The target is a cytidylyltransferase domain-containing protein from Vibrionaceae, possibly a single domain of it.

Target sequence: MNVQGDEPLIPPSLISQVINFATDNSQYPITTAVTPINNLGDCNNPNVVKAILGLDGRTLYFTRSASPFNRDNPTDISLSYRHIGIYTYRVNVLSKFCSYPEAPLEKYEKLEQLRALSNGIVIGSCIYHGELPHGVDTYEDYQIIKNKMEC

The site spans a strand and the helices and loops around it. A 65-residue minibinder meets it with a long loop and two flanking helices.

Starting binder: NEYRKIVEEYKEKLKNGEKVDIEEVEDLYSDILGIFIFLRGKVKNKKYQKEYIEVMLDVMEKALS

The predicted pose of the binder on its target:
Amino acid sequence: MNVQGDEPLIPPSLISQVINFATDNSQYPITTAVTPINNLGDCNNPNVVKAILGLDGRTLYFTRSASPFNRDNPTDISLSYRHIGIYTYRVNVLSKFCSYPEAPLEKYEKLEQLRALSNGIVIGSCIYHGELPHGVDTYEDYQIIKNKMEC
Amino acid sequence: NEYRKIVEEYKEKLKNGEKVDIEEVEDLYSDILGIFIFLRGKVKNKKYQKEYIEVMLDVMEKALS
């Protein structure tokens, strides 16, 4: 399938940051990572998942739409974050997540994490500023986790 | 305690160049912290496997101290 050589999917510094964020923030039963978007092309690209952050690292929503919108300056993307598809789960929350049926917003966006948000599970996001290789993908992780939990 | 000994044993194996199974480390991390992170599909690339295991063991050691 891949014609080129092996490329690392997730840098160790990102893993460390997400793990430490989860450990330090027990109020987030699910945690993930985001990185700032630096150009309008990525912000407008529906294949780049935007994460909308509230205060203290809480994630308010994920969407494929260009978001959030600055009404005073529509080209300002300084609050636009790209979702990085790595997660931690509290063990008991993982079983709840697997038990929920597909949510309408999850179906609309094709984003499995919206099942969690739709059911009131809080997701926290840490902001990663290091180098990020292309091709980070969350879909394979969800299928493997679902099989492990025998959902 | 018992978990500290197990983490120390894995760290010693890694220091000695012995192979350490990332699935065992993920399970240990889940047991100690009650938190699951799925790395086995993302670290089959050998380039980062040792580094991922080291990060997880270090976090566990810190949490146990």

Initially, binder G34 and F36 form backbone hydrogen bonds with target V91 and Y89, while binder Y52 hydrogen-bonds to the backbone of target I10. Every structure and outcome here comes from computer prediction, with nothing measured at the bench.

Each step is compared with the reference, the best design so far, and its mutations are dropped unless it becomes the new reference. Mutated positions always belong to the binder.

Step 1 changes F to G at position 36 and V to A at 55. F36 rests against target L94 and K148, and V55 against target S16. Computed against the starting design, the pair is negative for binding. No reliable pose emerges. Both mutations remove nonpolar bulk, and glycine may also loosen the backbone that pairs with the target strand.

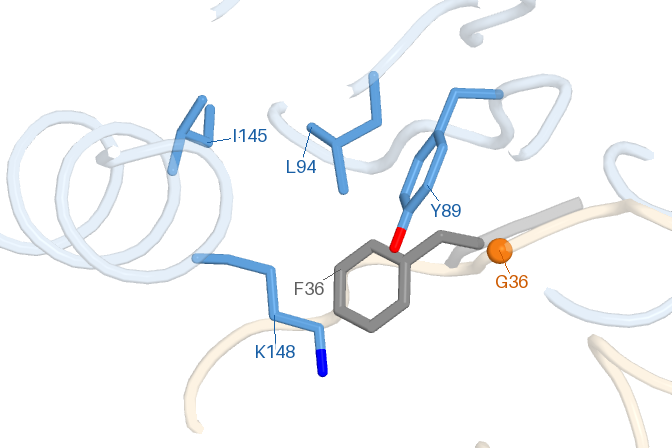
F to G at position 36 near target Y89, L94, I145 and K148, with the old side chain gray, the new residue orange and the target blue. Dashes in these pictures mark polar contacts in a single prediction; the discussion ignores those that don't recur across predictions.

Step 2 changes E to K at position 26, which has no lasting contact, and F to P at 38, which touches target I144 and I145. The prediction flags a possible affinity gain, and this becomes the reference. P38 meets target Y89, K26 stays free, and binder R40 loses its close approach to the like-charged target K148. Proline may stiffen the loop usefully, though its effect is not isolated.

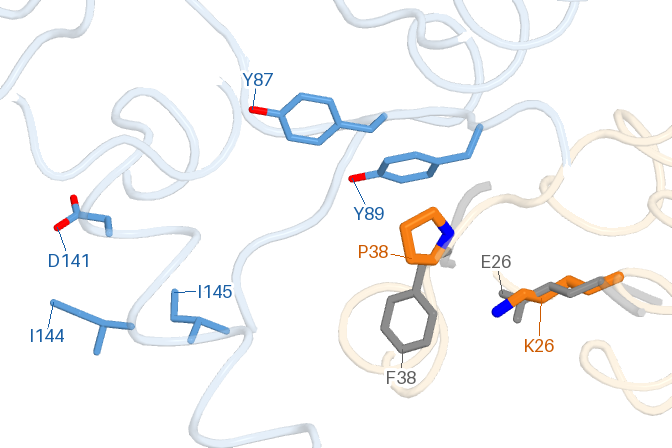
F to P at position 38 and E to K at 26, with target Y89, I144 and I145.

Step 3 changes S to K at position 30, which grazes target V91, and E to Q at 51, which touches target P12. The binder is predicted to perform like the reference. K30 leans on V91 and Q51 keeps P12, suggesting that this contact needs no negative charge.

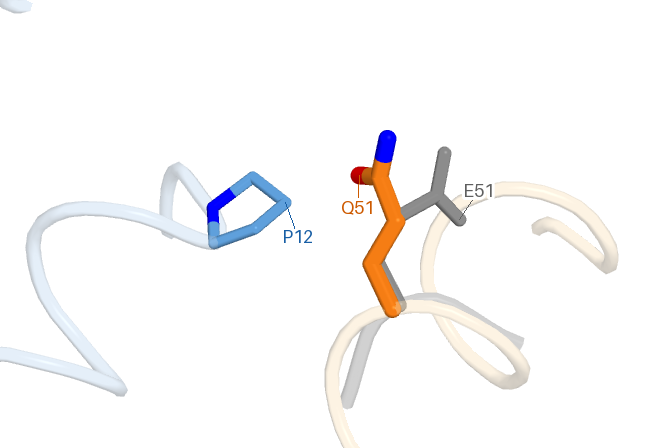
E to Q at position 51, with target P12.

Step 4 changes L to Y at position 39 and N to T at 45. L39 lies against target I15 and I86, and N45 against target L9. Grafting these onto the reference loosens its predicted grip. Y39 trades I15 for target I10, T45 loses its contact, and binder V59 slides from target I19 to T23. The larger ring may fit poorly where leucine sat.

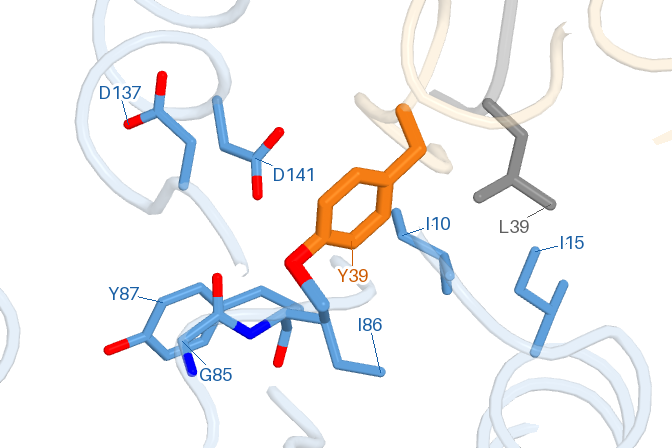
L to Y at position 39, with target I10, I15 and I86.

Step 5 changes I to F at position 35 and F to I at 36. I35 touches target A22, T88 and R90, while F36 bonds to target Y89 and touches L94. The computed outcome is strongly negative for binding, with no dependable pose. Neighbors in an extended chain point opposite ways, so the swap probably presents different shapes on both faces.

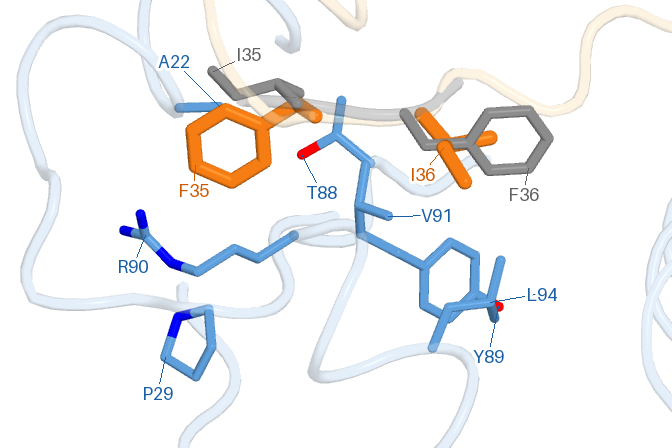
I to F at position 35 and F to I at 36, with target A22, T88, Y89, R90 and L94.

Step 6 changes P to I at position 38, beside target Y89, and V to Q at 55, beside target S16. The prediction flags a possible large affinity loss. The binder cannot be placed with confidence. Either losing proline's rigidity or adding a longer, polar side chain to the helix face could be responsible.

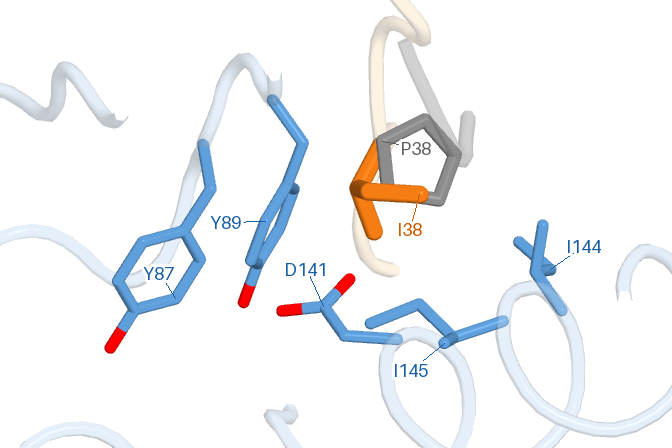
P to I at position 38, with target Y89, D141, I144 and I145.

Step 7 changes Y to F at position 29 and M to L at 56. Y29 rests on target I19, which M56 only brushes. The binder is predicted to outperform the reference by a wide margin, and replaces it. Both new residues relate to I19 as before, so contacts do not explain the gain. Removing a hydroxyl may suit this nonpolar spot, or the binder's helices may fit together better.

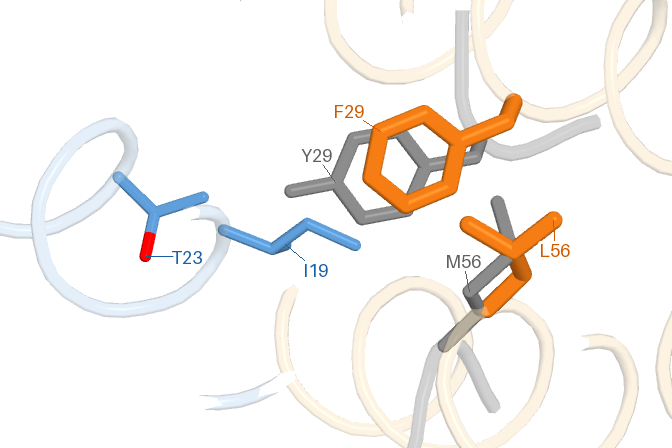
Y to F at position 29 and M to L at 56, with target I19 and T23.

Step 8 changes F to T at position 36 and P to D at 38. In this reference, F36 touches target L94, I145 and K148, and P38 touches target Y89, D141 and I145. The graft weakens the modelled grip, and the pose shifts. T36 keeps the Y89 backbone bond and L94 but loses I145 and K148. D38 exchanges proline's contacts for a backbone bond to target Y87, which apparently cannot replace the lost nonpolar cover.

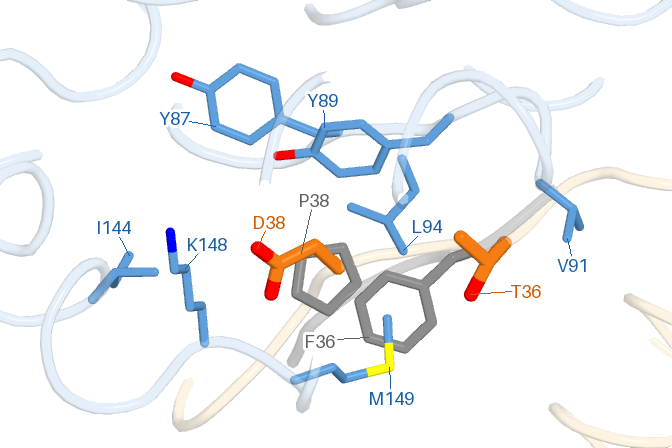
F to T at position 36 and P to D at 38, with target Y87, Y89, L94 and K148.

Step 9 changes E to T at position 23, which has no stable contact, and N to D at 45, which touches target P8. The computed result is negative for binding. T23 remains free, D45 only skims target L9, and binder P38 loses target D141. The new charge may be unwelcome near target D6 and E7, or threonine may weaken the binder's helix.

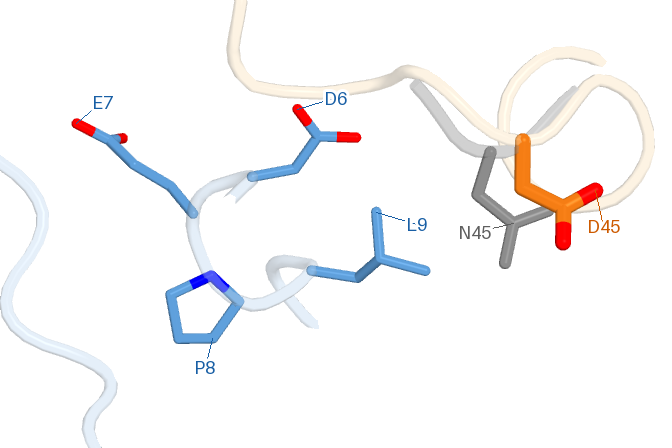
N to D at position 45, with target D6, E7, P8 and L9.

Step 10 changes D to E at position 27 and I to L at 35. D27 forms a salt bridge with target K148, and I35 touches target T88 and R90. The prediction flags possibly no change in affinity. The pose shifts, the bridge disappears and L35 moves to target A22. New contacts, from binder I37 to target I86 and binder V55 to target P12 and I15, may compensate.

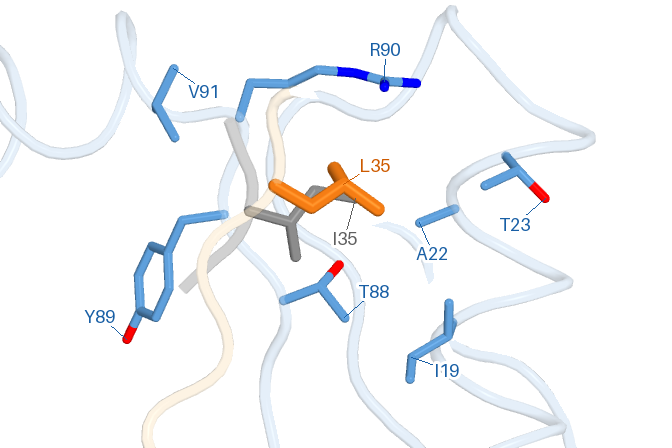
I to L at position 35, with target A22, T88 and R90.

Step 11 changes F to L at position 36 and P to V at 38, where the old residues together cover target Y89, L94, D141, I145 and K148. The binder is predicted to underperform the reference badly. L36 retains just its backbone bond, while V38 touches Y89 and I145 and bonds to the backbone of target Y87. Nonpolar character alone seems insufficient without the right shapes.

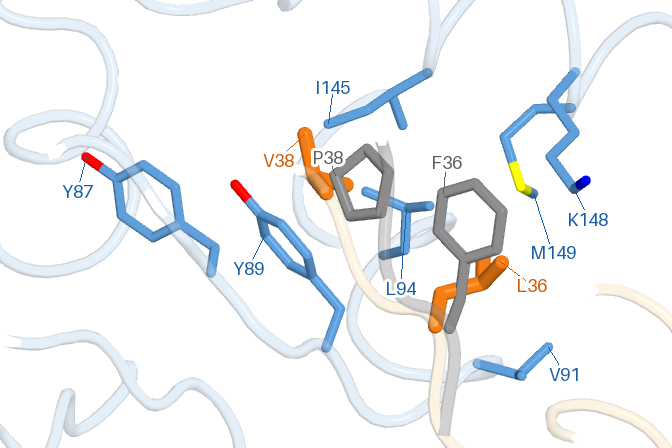
F to L at position 36 and P to V at 38, with target Y87, Y89, L94 and I145.

Step 12 changes R to A at position 40, which touches target D141, and N to T at 45, which touches target P8. Grafting them leaves the predicted grip about unchanged. Neither new residue holds a contact, so both old side chains look dispensable here. This also makes the tyrosine the likelier cause in step 4.

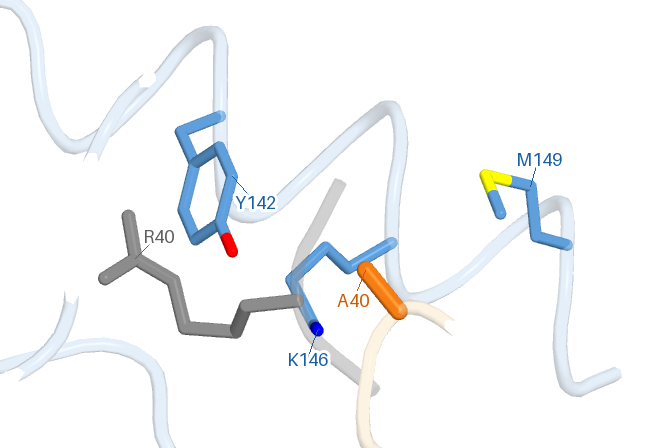
R to A at position 40, with the old binder overlaid on the new pose and target Y142, K146 and M149.

Step 13 changes G to Y at position 34 and R to F at 40. G34 bonds to the backbone of target V91, and R40 touches target D141. The computed outcome is strongly negative for binding, and no trustworthy pose is found. Glycine may permit a tight approach that tyrosine blocks, although the ring at 40 could also interfere.

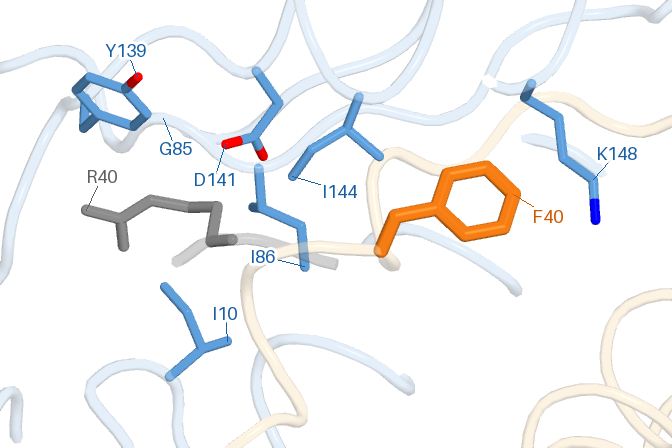
R to F at position 40, overlaid on the earlier pose, with target Y139, D141 and I144.

Step 14 changes R to D at position 40, next to target D141, and L to V at 56, at the fringe of target I19. The prediction flags a possible affinity loss. D40 only grazes target I144 and K148, V56 still brushes I19, and binder Y48 loses target P12. Since alanine is tolerated at 40, repulsion from D141 is plausible, as is valine's poorer fit in a helix.

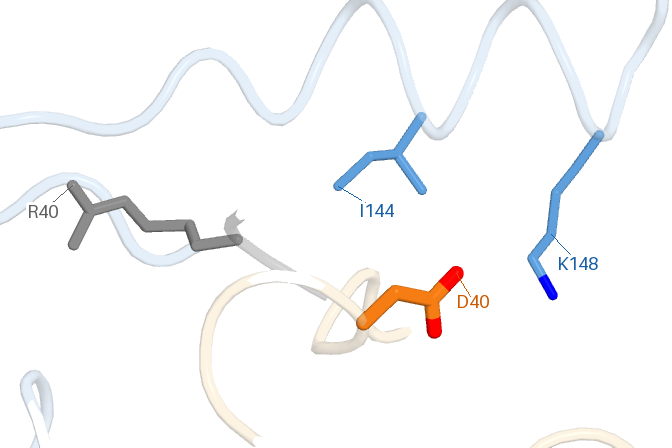
R to D at position 40, with the old binder overlaid on the new pose and target I144 and K148.

Step 15 changes D to E at position 27, the salt-bridge partner of target K148, and L to R at 56, near target I19. The binder is predicted to fall far short of the reference. Neither new residue keeps a contact. E27 is tolerated in step 10, so suspicion falls on arginine, whose charge may disrupt a nonpolar part of the binder.

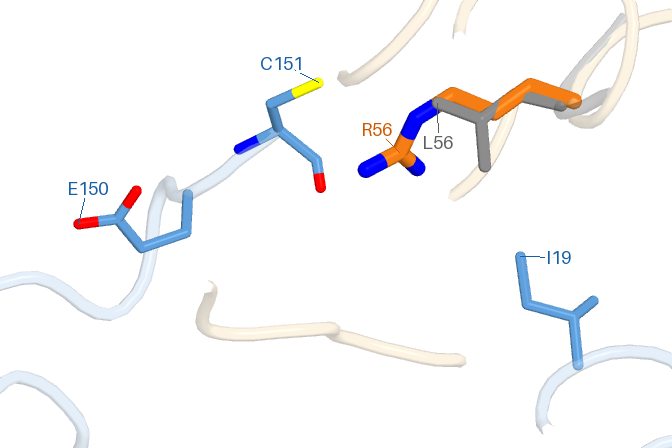
L to R at position 56, with target I19, E150 and C151.

Step 16 changes I to Y at position 37, which rests on target I19, and L to Q at 39, now in light contact with target D141 and I144. The graft greatly loosens the predicted grip. Y37 leaves I19 for target I15 and I86, and Q39 meets target I10. These isoleucines probably prefer aliphatic partners to a polar amide or a bulky phenol.

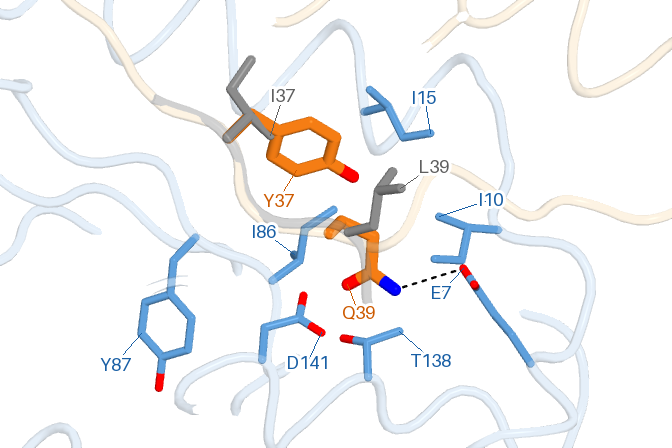
I to Y at position 37 and L to Q at 39, with target I10, I15 and I86.

Step 17 changes R to E at position 40, beside target D141, and Y to F at 48, which touches target P8 and P12. The computed result is negative for binding. E40 lies against target I144, and F48 moves to target L9, I10 and I15. An acid at 40 may again be repelled, though the relocated ring could matter too.

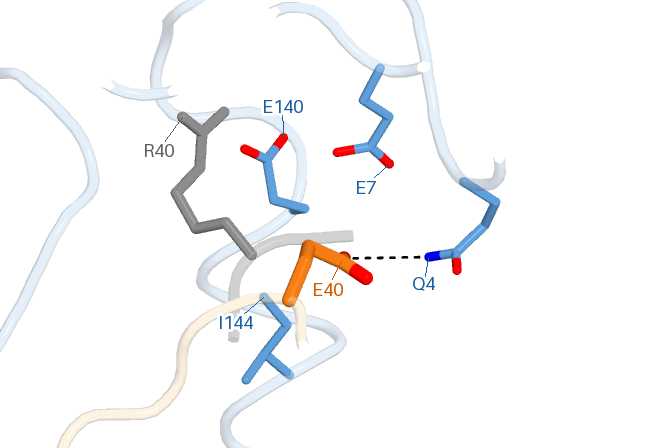
R to E at position 40, with the old binder overlaid on the new pose and target E7, E140 and I144.

Step 18 changes S to E at position 30 and L to M at 56, which lightly touch target V91 and I19 respectively. The prediction flags a possible affinity gain, and this becomes the reference. E30 leans on V91 and forms a salt bridge with target K148, while M56 still only brushes I19. The bridge is the likely benefit, since lysine at 30 also reaches V91 in step 3 without a gain. Restoring methionine also hints that F29 matters more than L56 in step 7.

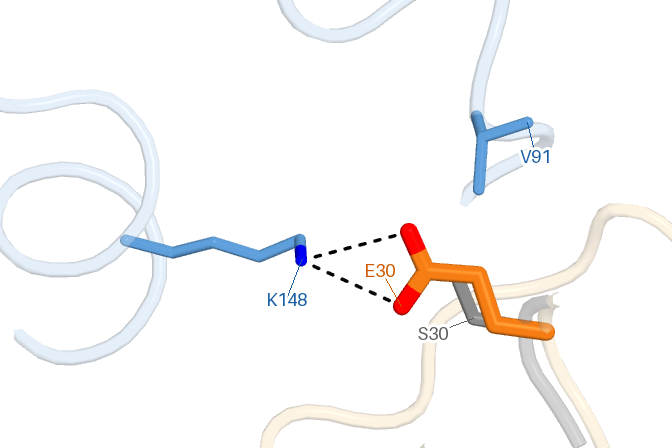
S to E at position 30, with target V91 and K148.

Step 19 changes E to T at position 51 and Y to F at 52. E51 touches target P12, while Y52 bonds to the backbone of target I10 and contacts I10, P12 and I15. The binder is predicted to underperform the reference. T51 keeps P12, but F52 loses the hydrogen bond and shifts to I15 and target I19. The hydroxyl probably anchors the ring, though it is not tested alone.

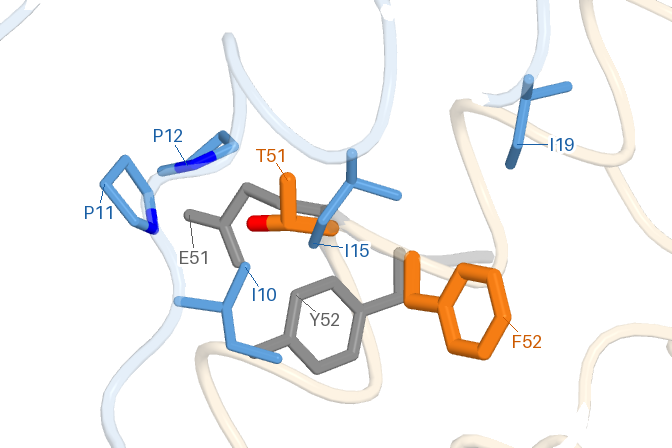
E to T at position 51 and Y to F at 52, with target I10, P12, I15 and I19.

The best design comes from step 18 and carries K26, F29, E30 and P38. It is predicted to bind far better than the start, with a confidently modelled interface.

Final binder: NEYRKIVEEYKEKLKNGEKVDIEEVKDLFEDILGIFIPLRGKVKNKKYQKEYIEVMLDVMEKALS

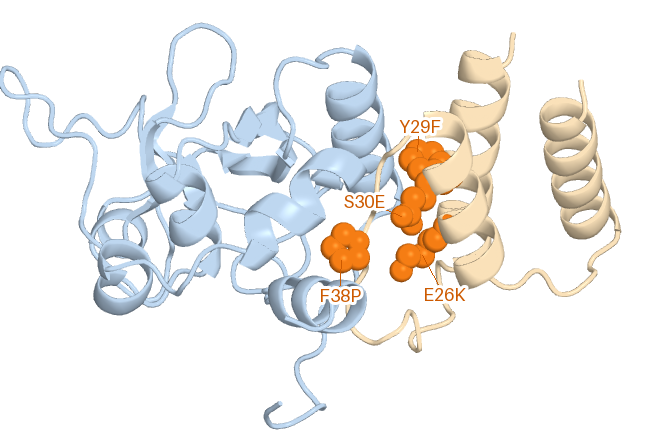
The final complex, with the target pale blue, the binder pale orange and side chains that differ from the start as orange spheres.

Because mutations come in pairs, preferences at single positions are inferences. The predictions favor a binder loop that pairs its backbone with target Y89 and V91. It wants glycine at 34, an aliphatic residue at 35, phenylalanine at 36 over target L94, I145 and K148, and proline at 38 against target Y89, I144 and I145. Binder F29, I37 and V59 give target I19 nonpolar cover, while binder L39 and Y52 cover target I15.

The favored polar contacts run from binder E30 to target K148 and from binder Y52 to the backbone of target I10. Binder R40 ends in a salt bridge with target E7, although alanine is tolerated there earlier. The predictions argue against bulk at 34, smaller side chains at 36, replacing proline at 38, polar or bulky residues at 37 and 39, acids at 40 or 45, and charge at 56.